# Minibinder mutations against a Schistosoma FAM86 N-terminal domain-containing protein

The target was a FAM86 N-terminal domain-containing protein from the parasitic flatworm Schistosoma, and the sequence used may represent one domain of it.

Target sequence: MGYGHYTWKCAEALSDFLVKYPEEVRGLRVLELGAGTGLCGITAAILGALHVRFTDKDMTYSDKLHLNAQLNGIRNYDFTPLDWDYPLDWSGGIFDTILASDCLYDKEVYEPFLKTAALQLRVNNNASLLLSFENRSSFTDLSVLFKKYGLKADVLTTPSNSFRNIHLLRVTSIQQ

The binder was a helical miniprotein of 75 residues.

Starting sequence: MESPFTVFLALLGSKAKSPEQFAGGFEIWREAADELEDVTTREEKEPVRERTLGRVIRLYGERIREAVEEFFDAL

Structure prediction before any mutation:
Amino acid sequence: MGYGHYTWKCAEALSDFLVKYPEEVRGLRVLELGAGTGLCGITAAILGALHVRFTDKDMTYSDKLHLNAQLNGIRNYDFTPLDWDYPLDWSGGIFDTILASDCLYDKEVYEPFLKTAALQLRVNNNASLLLSFENRSSFTDLSVLFKKYGLKADVLTTPSNSFRNIHLLRVTSIQQ
Amino acid sequence: MESPFTVFLALLGSKAKSPEQFAGGFEIWREAADELEDVTTREEKEPVRERTLGRVIRLYGERIREAVEEFFDAL
């Protein structure tokens, strides 16, 4: 049992943003952190991403993600395990847009997640992370952690009343 | 458990002939989802569902009718 209904609201909000601003993914190399069943990354692929790499620690999502991709006719993707506690063991790639929905579900994952994201953002100076999460805990702690990992966050608009409890951020590296 | 978003995404994605058609269908869904959030009875929901069906069919063509009807019937 997980946070299923909150998870898909975060993914839906991020997907809605991509639909409104498809240039965030069109023709670009996309990475999804904590992909689960792949909703955001599949949306990115439909909107014209060059390639989508899905990652998750829990490989039991693999079958469902592949089914969802097949149902949407997506062929330009792969799925790779990634454990945020061991981000340096992962030999990723170079990505232009990083997607993450509902990856901040527990304070214990905040630092591992942000460290992982920061490492990936430093690989490509032009990369950005599009991050959606539910406002359930102290937001002020997150600002301190962004600064700790050399990250800058810009708030993006969530226009729908259905998403009023969902934060959407563009996160970039401020280090060189 | 599949969310309504997951089911509708598969429908729109599999039937879209372009990213623009997908985006249009997604926007129609978002507007319908917003309206449905504010209502509770079948009587209130039916007009939203009928309007949404018509809009998706107008955008995608008649080829999508059966799939969209099945989606709303299961909802």
């Amino acid at each position: 049992m997980g946070y299923g209904h909150y998870t898909w609201k975060c993914a839906e909000a991020l997907s809605d943003f991509l639909v409104k601003y498809p240039e965030e993914v069109r023709g670009l190399r996309v990475l999804e952190l904590g992909a689960g069943t792949g909703l955001c990354g599949i949306t990115a692929a439909i909107l014209g991403a060059l390639h989508v790499r899905f990652t998750d620690k829990d490989m039991t999502y693999s079958d469902k993600l592949h089914l969802n991709a097949q149902l949407n006719g997506i062929r330009n993707y792969d799925f790779t395990p990634l454990d945020w506690d061991y981000p340096l063991d992962w030999s990723g790639g170079i990505f232009d847009t990083i997607l993450a929905s509902d990856c901040l579900y527990d304070k214990e994952v905040y630092e591992p997640f942000l460290k992982t994201a920061a490492l990936q953002l430093r690989v490509n100076n032009n990369a950005s992370l599009l991050l959606s999460f539910e406002n359930r805990s102290s937001f002020t702690d997150l600002s301190v952690l962004f600064k700790k990992y050399g990250l800058k966050a810009d708030v993006l608009t969530t226009p729908s009343n259905s998403f009023r409890n969902i934060h959407l951020l563009r996160v970039t590296s401020i280090q060189q | 458990m599949e969310s309504p978003f997951t089911v509708f995404l598969a429908l729109l994605g599999s039937k879209a002939k372009s990213p623009e058609q997908f985006a249009g269908g997604f926007e129609i869904w978002r507007e319908a989802a917003d309206e449905l959030e504010d209502v509770t009875t079948r009587e209130e929901k039916e007009p939203v569902r009928e309007r949404t069906l018509g809009r998706v069919i107008r955008l995608y063509g008649e080829r999508i009718r059966e799939a969209v009807e099945e989606f709303f019937d299961a909802l």

The target's site had a hydrophobic patch formed by L39, I42, T43 and I46, bordered by T37, K64, N68, L71 and N72. Alongside ran a helix carrying W8, K9, E12, S15, D16 and V19, and a largely polar loop from S160 to R164 completed the surface. The binder addressed this site mainly through its first two helices.

All structures and effects described here came from computational prediction, and none was measured. Each mutant was compared with the working design, meaning the best sequence up to that point.

## F5H

F5, in the binder's first helix, lay against target E12, S15 and L39. Replacing it with histidine was predicted to be severely damaging, and the mutant could not be placed reliably on the target. In this arrangement, a smaller, more polar ring probably made a poor partner for L39. The starting sequence remained the working design.

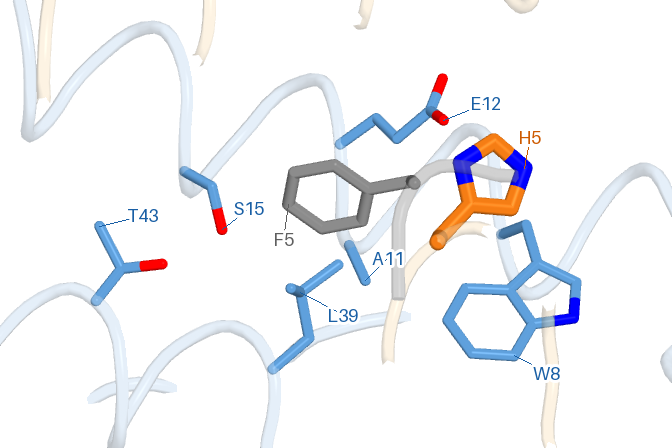
F5H near target E12, S15 and L39, with the old side chain in gray, the new one in orange and target residues in blue. The close-ups each come from a single predicted structure, whose polar contacts are dashed; the text goes by what most predictions agree on, which may be fewer bonds.

## A33Y

Binder A33, in helix 2, had no consistent contact with the target. With tyrosine there, the modelled interaction got weaker. The ring reached target K9 and S162, while binder R30 exchanged its salt bridge to target E12 for one to D16. The added bulk may have disturbed neighbouring polar interactions, and alanine was kept.

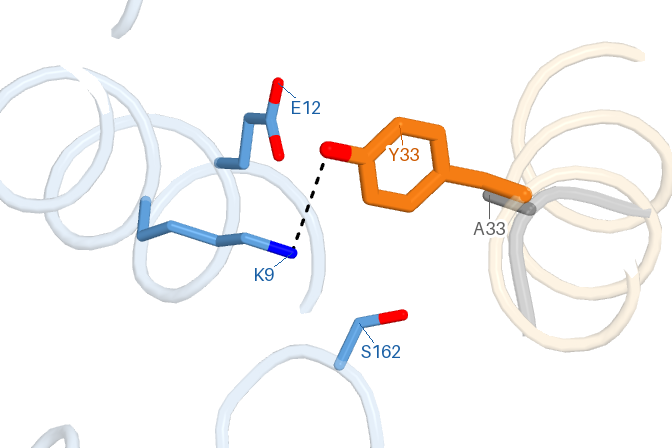
A33Y shown with target K9, E12 and S162.

## T6Y

Binder T6, in helix 1, rested on target L39. Tyrosine was predicted to be tolerated, with no clear gain. It kept that contact and hydrogen-bonded to target N68, but binder A10 left target L71 and binder W29 lost its hydrogen bond to target E12. Gains and losses apparently cancelled, and T6 stayed.

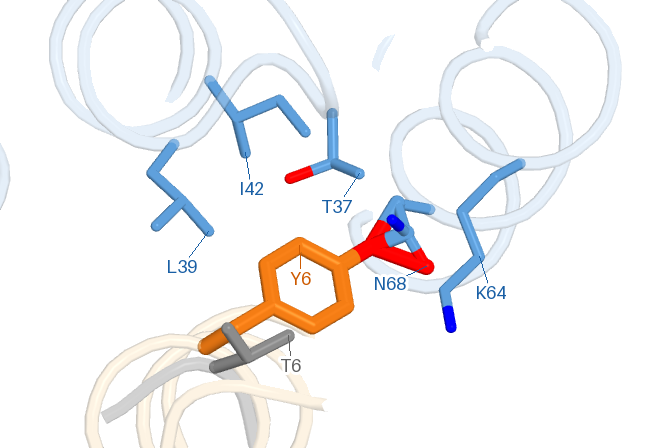
T6Y beside target T37, L39 and N68.

## L9P

Binder L9, in helix 1, only grazed target L39, I42, T43, I46 and N72. The proline mutant was predicted to bind far more weakly and was dropped. No dependable bound structure emerged. Proline lacks the backbone NH needed for helical hydrogen bonding, so it probably distorted the helix.

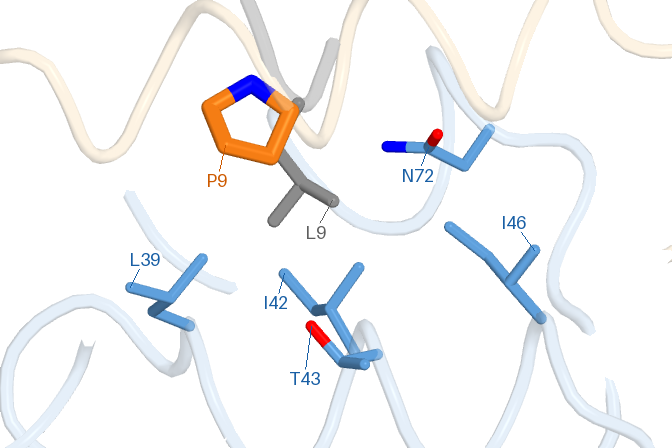
L9P with target L39, I42, T43, I46 and N72.

## R30H

From binder helix 2, R30 formed a salt bridge with target E12, hydrogen-bonded to S160 and touched D16 and F163. Histidine was predicted to be damaging and left the binder's position uncertain. Being shorter and mostly uncharged, it presumably could not replace arginine beside these acidic residues. R30 was retained.

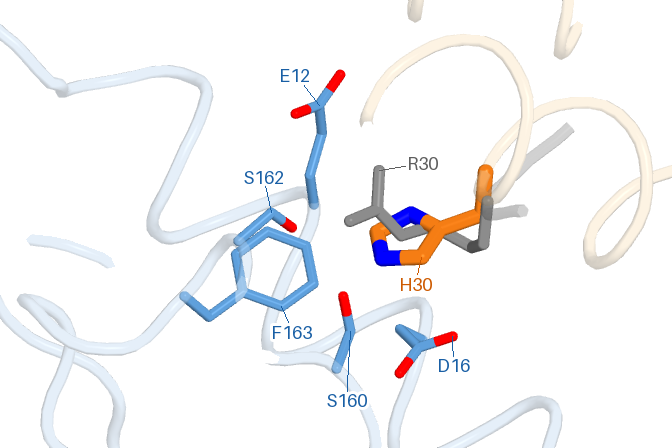
R30H among target E12, D16, S160 and F163.

## D34E

Binder D34, also in helix 2, hydrogen-bonded to S160 and S162 of the target loop. On mutation to glutamate, the modelled interaction weakened, and the complex was too uncertain for contacts to be assigned. Since the charge was unchanged, the extra methylene group may have pushed the carboxylate out of register with the serines. Aspartate stayed.

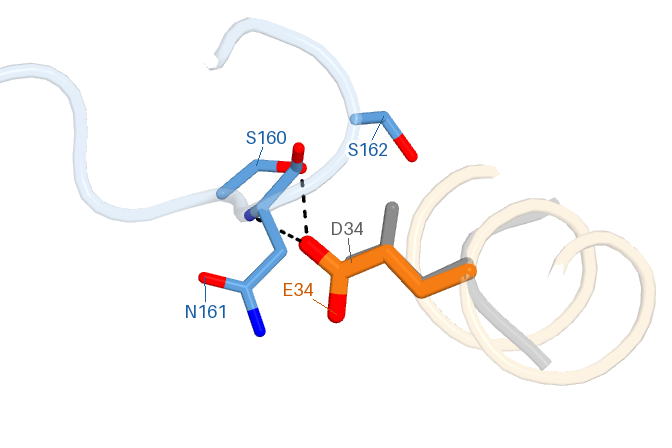
D34E next to target S160, N161 and S162.

## A10L

Binder A10, in helix 1, touched target L71. Leucine at this position was predicted to be advantageous. It settled against target L39 and I42, with a backbone hydrogen bond to N72, and probably covered the hydrophobic patch better than a methyl group could.

The binder also shifted on the target. Its F5 left target L39 and its P19 left target L47, while its S3 moved from target W8 to K9 and E12. A10L was carried forward in the working design.

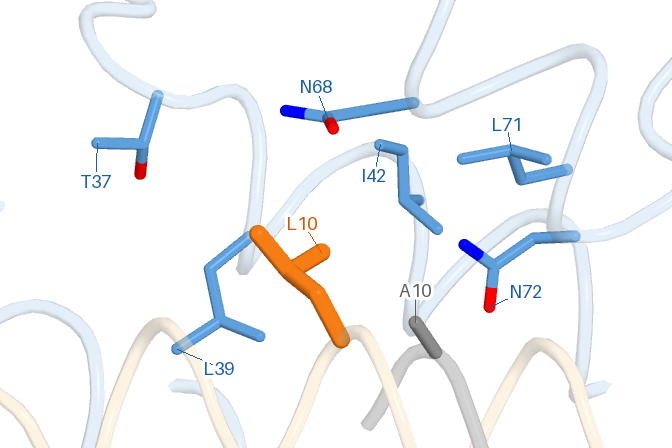
A10L with target L39, I42, L71 and N72.

## R30W

In the shifted arrangement, binder R30 made a salt bridge with target D16 and touched S160, although it lay near the positive charge of target K20. With tryptophan, the modelled interaction got much weaker, and no reliable placement was found. As with histidine, the loss of a long, flexible cation beside an acidic surface was the likely cause. R30 was kept.

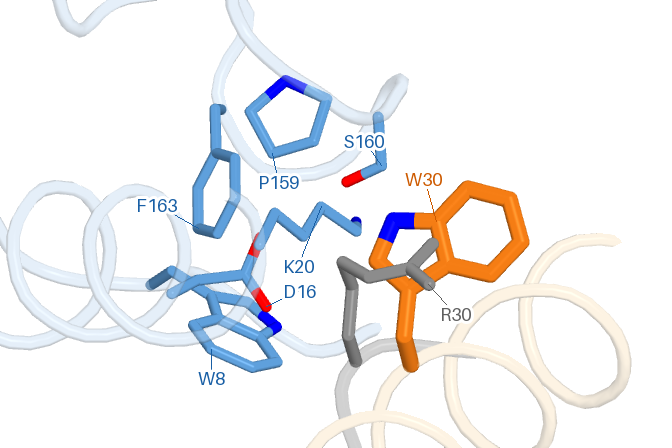
R30W near target D16, K20, S160 and F163.

## T6P

Binder T6 now hydrogen-bonded to target E12 as well as touching L39. Proline left predicted binding about the same. The binder shifted, with its P6 against target W8 and L39 and its P19 and F22 against target L47. This packing may have offset the lost hydrogen bonds, and proline is generally easier to accommodate near the start of a helix. The mutation was not adopted.

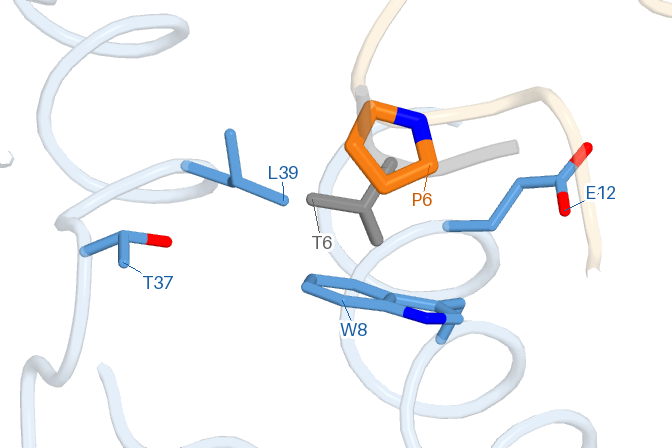
T6P shown with target W8, E12, T37 and L39.

## L9W

In the working design, binder L9 sat against target E12 and L39. Tryptophan was predicted to be strongly damaging. It contacted target S15 and L39 and hydrogen-bonded to T43, but the binder moved and its S3 lost target K9 and E12. The indole was probably too large to fit without displacing the helix, so leucine stayed.

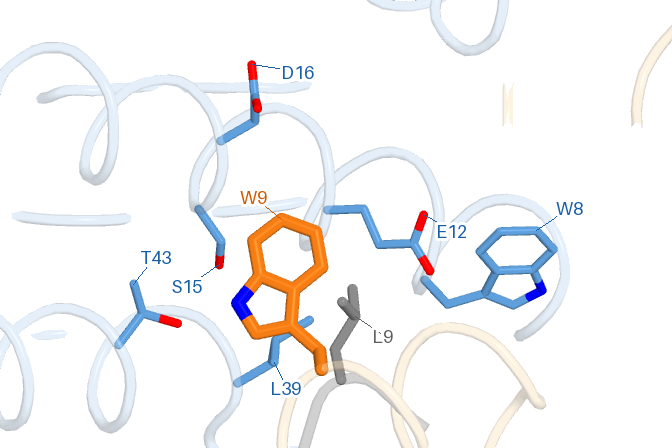
L9W among target E12, S15, L39 and T43.

## F26N

Binder F26, in helix 2, lay across target W8, S15, D16 and V19. The asparagine mutant was predicted to bind much more weakly. N26 still touched target V19 and formed a hydrogen bond to D16, but binder A33 and D34 each lost contact with part of the target loop. A small amide apparently could not substitute for broad aromatic packing, and F26 was retained.

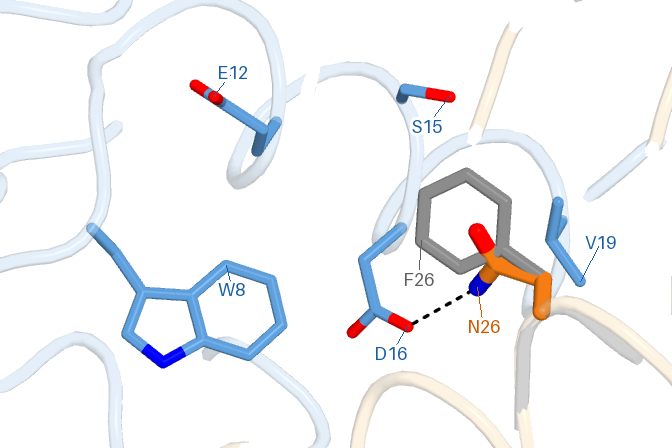
F26N beside target W8, S15, D16 and V19.

## S14A

Binder S14, in helix 1, touched target L71 and made a backbone hydrogen bond to N72. With alanine, the modelled interaction got much stronger. A14 preserved both interactions and also nestled against target N72. Alanine favors helices and is cheaper to bury than a hydroxyl-bearing side chain, and either property could have contributed. S14A joined A10L in the working design.

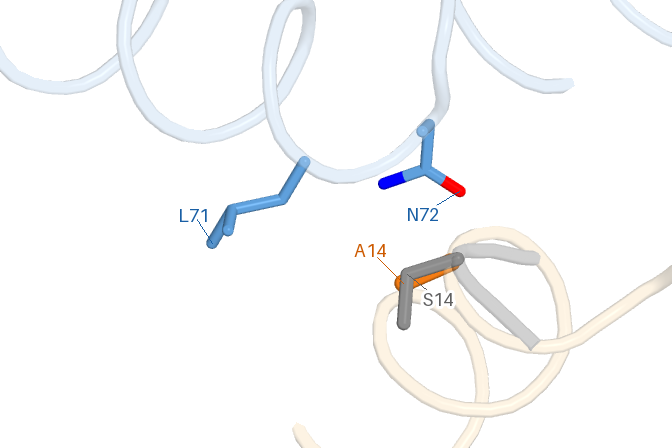
S14A next to target L71 and N72.

## K45G

Binder K45, in helix 3, made only glancing contact with target G4. Glycine was predicted to be highly damaging, and the mutant had no trustworthy bound position. So slight a contact did not explain the loss; glycine's flexibility may instead have destabilized a helix supporting the binding face. Lysine was kept.

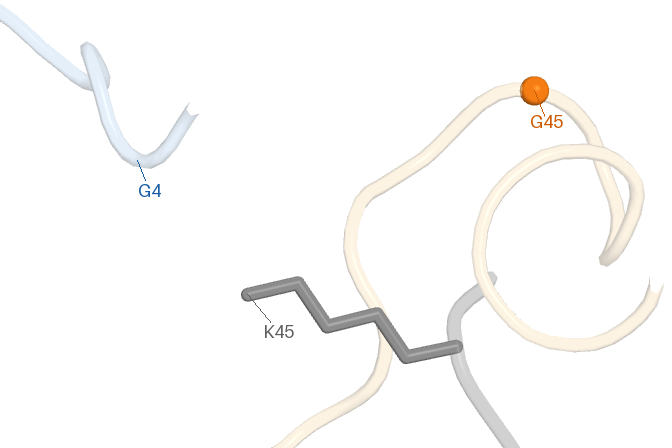
K45G laid onto the earlier design's pose, near target G4.

## F5H

In the working design containing A10L and S14A, binder F5 touched target Y6 and E12. The histidine mutant was predicted to bind more tightly. H5 lay against target W8, as did binder S3, while binder W29 moved from target W8 to F163 and binder A33 gained a backbone hydrogen bond to target S162.

The same mutation had been very damaging in the starting model, where F5 contacted target L39. Position 5 had since left that hydrophobic residue, and its new surroundings probably suited a polar ring better. F5H was carried forward.

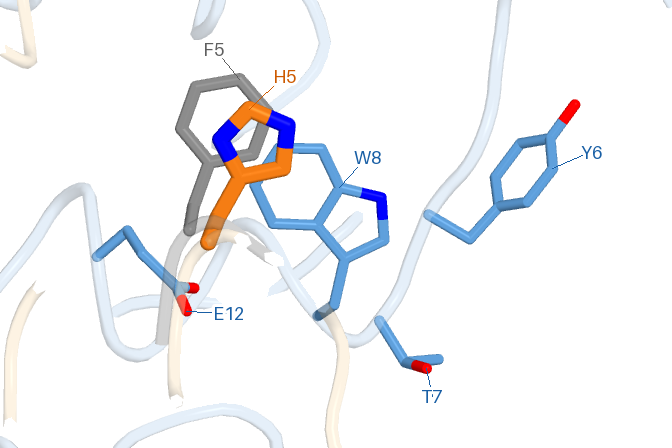
F5H with target Y6, T7, W8 and E12.

## E35A

Binder E35, in helix 2, had no lasting contact with the target. Alanine was predicted to be tolerated, and it likewise made none. The position apparently contributed little to the interface, and the working design kept E35.

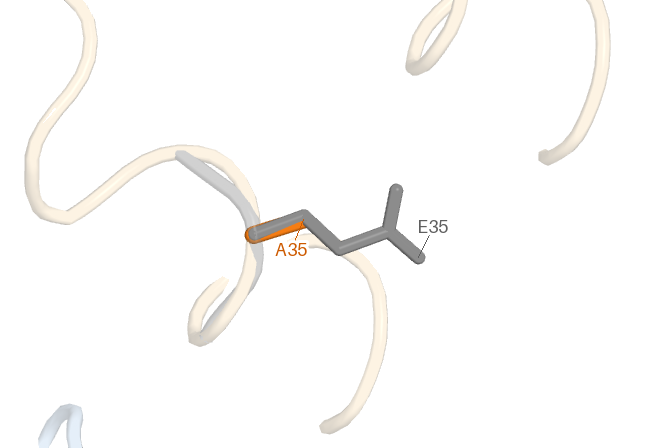
E35A, with no target residue close enough to be drawn.

## S3D

S3, in the binder's N-terminal loop, rested on target W8. The modelled interaction was essentially unchanged by aspartate. D3 added a hydrogen bond to W8 but brought its negative charge near target E12, and binder E2 lost contact with target T37. These effects may have balanced, and serine stayed.

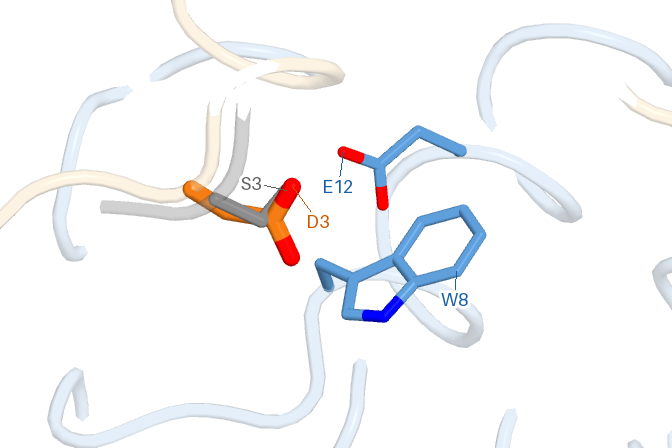
S3D beside target W8 and E12.

## E37D

Binder E37, in helix 2, formed salt bridges with target K9 and R164 and touched S162. The aspartate mutant was predicted to bind about as tightly. It kept both salt bridges and hydrogen-bonded to S162, suggesting that charge mattered more than length here. The mutation was not adopted.

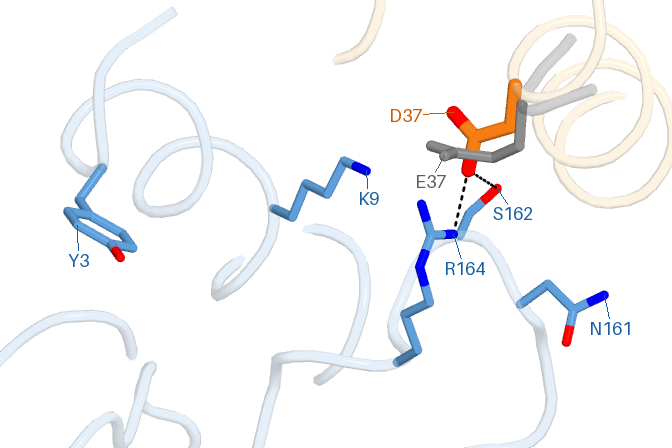
E37D among target K9, S162 and R164.

## The design combining F5H, A10L and S14A

The best design overall carried F5H, A10L and S14A. It was predicted to bind far more tightly than the starting sequence, and its interface was modelled with confidence.

Final sequence: MESPHTVFLLLLGAKAKSPEQFAGGFEIWREAADELEDVTTREEKEPVRERTLGRVIRLYGERIREAVEEFFDAL

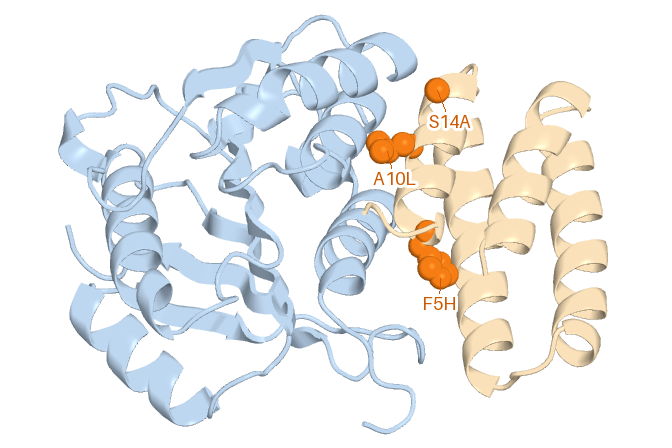
The whole final complex, with the target in pale blue, the binder in pale orange and the side chains changed by F5H, A10L and S14A as orange spheres.

## What the predictions favored at this site

On binder helix 1, the predictions favored nonpolar side chains of suitable size: leucines at positions 9 and 10 against target L39, and alanine at 14 against target L71 and N72. Position 5 depended on context, preferring phenylalanine when it met target L39 and histidine when it could lie against W8.

On binder helix 2, they favored an aromatic ring at 26 across target S15, D16 and V19, arginine at 30 beside target D16, and aspartate at 34 for the loop serines. Either acidic residue served at 37, opposite target K9 and R164. Binder F22 and W29 added packing but were not varied, and positions 3, 6 and 35 accepted the substitutions tried.

The predictions disfavored bulky rings at binder positions 9 and 33, a ring in place of R30, a small polar residue at 26 and a longer acid at 34. They also argued against helix-breaking residues at 9 and 45, even where the original side chain scarcely reached the target.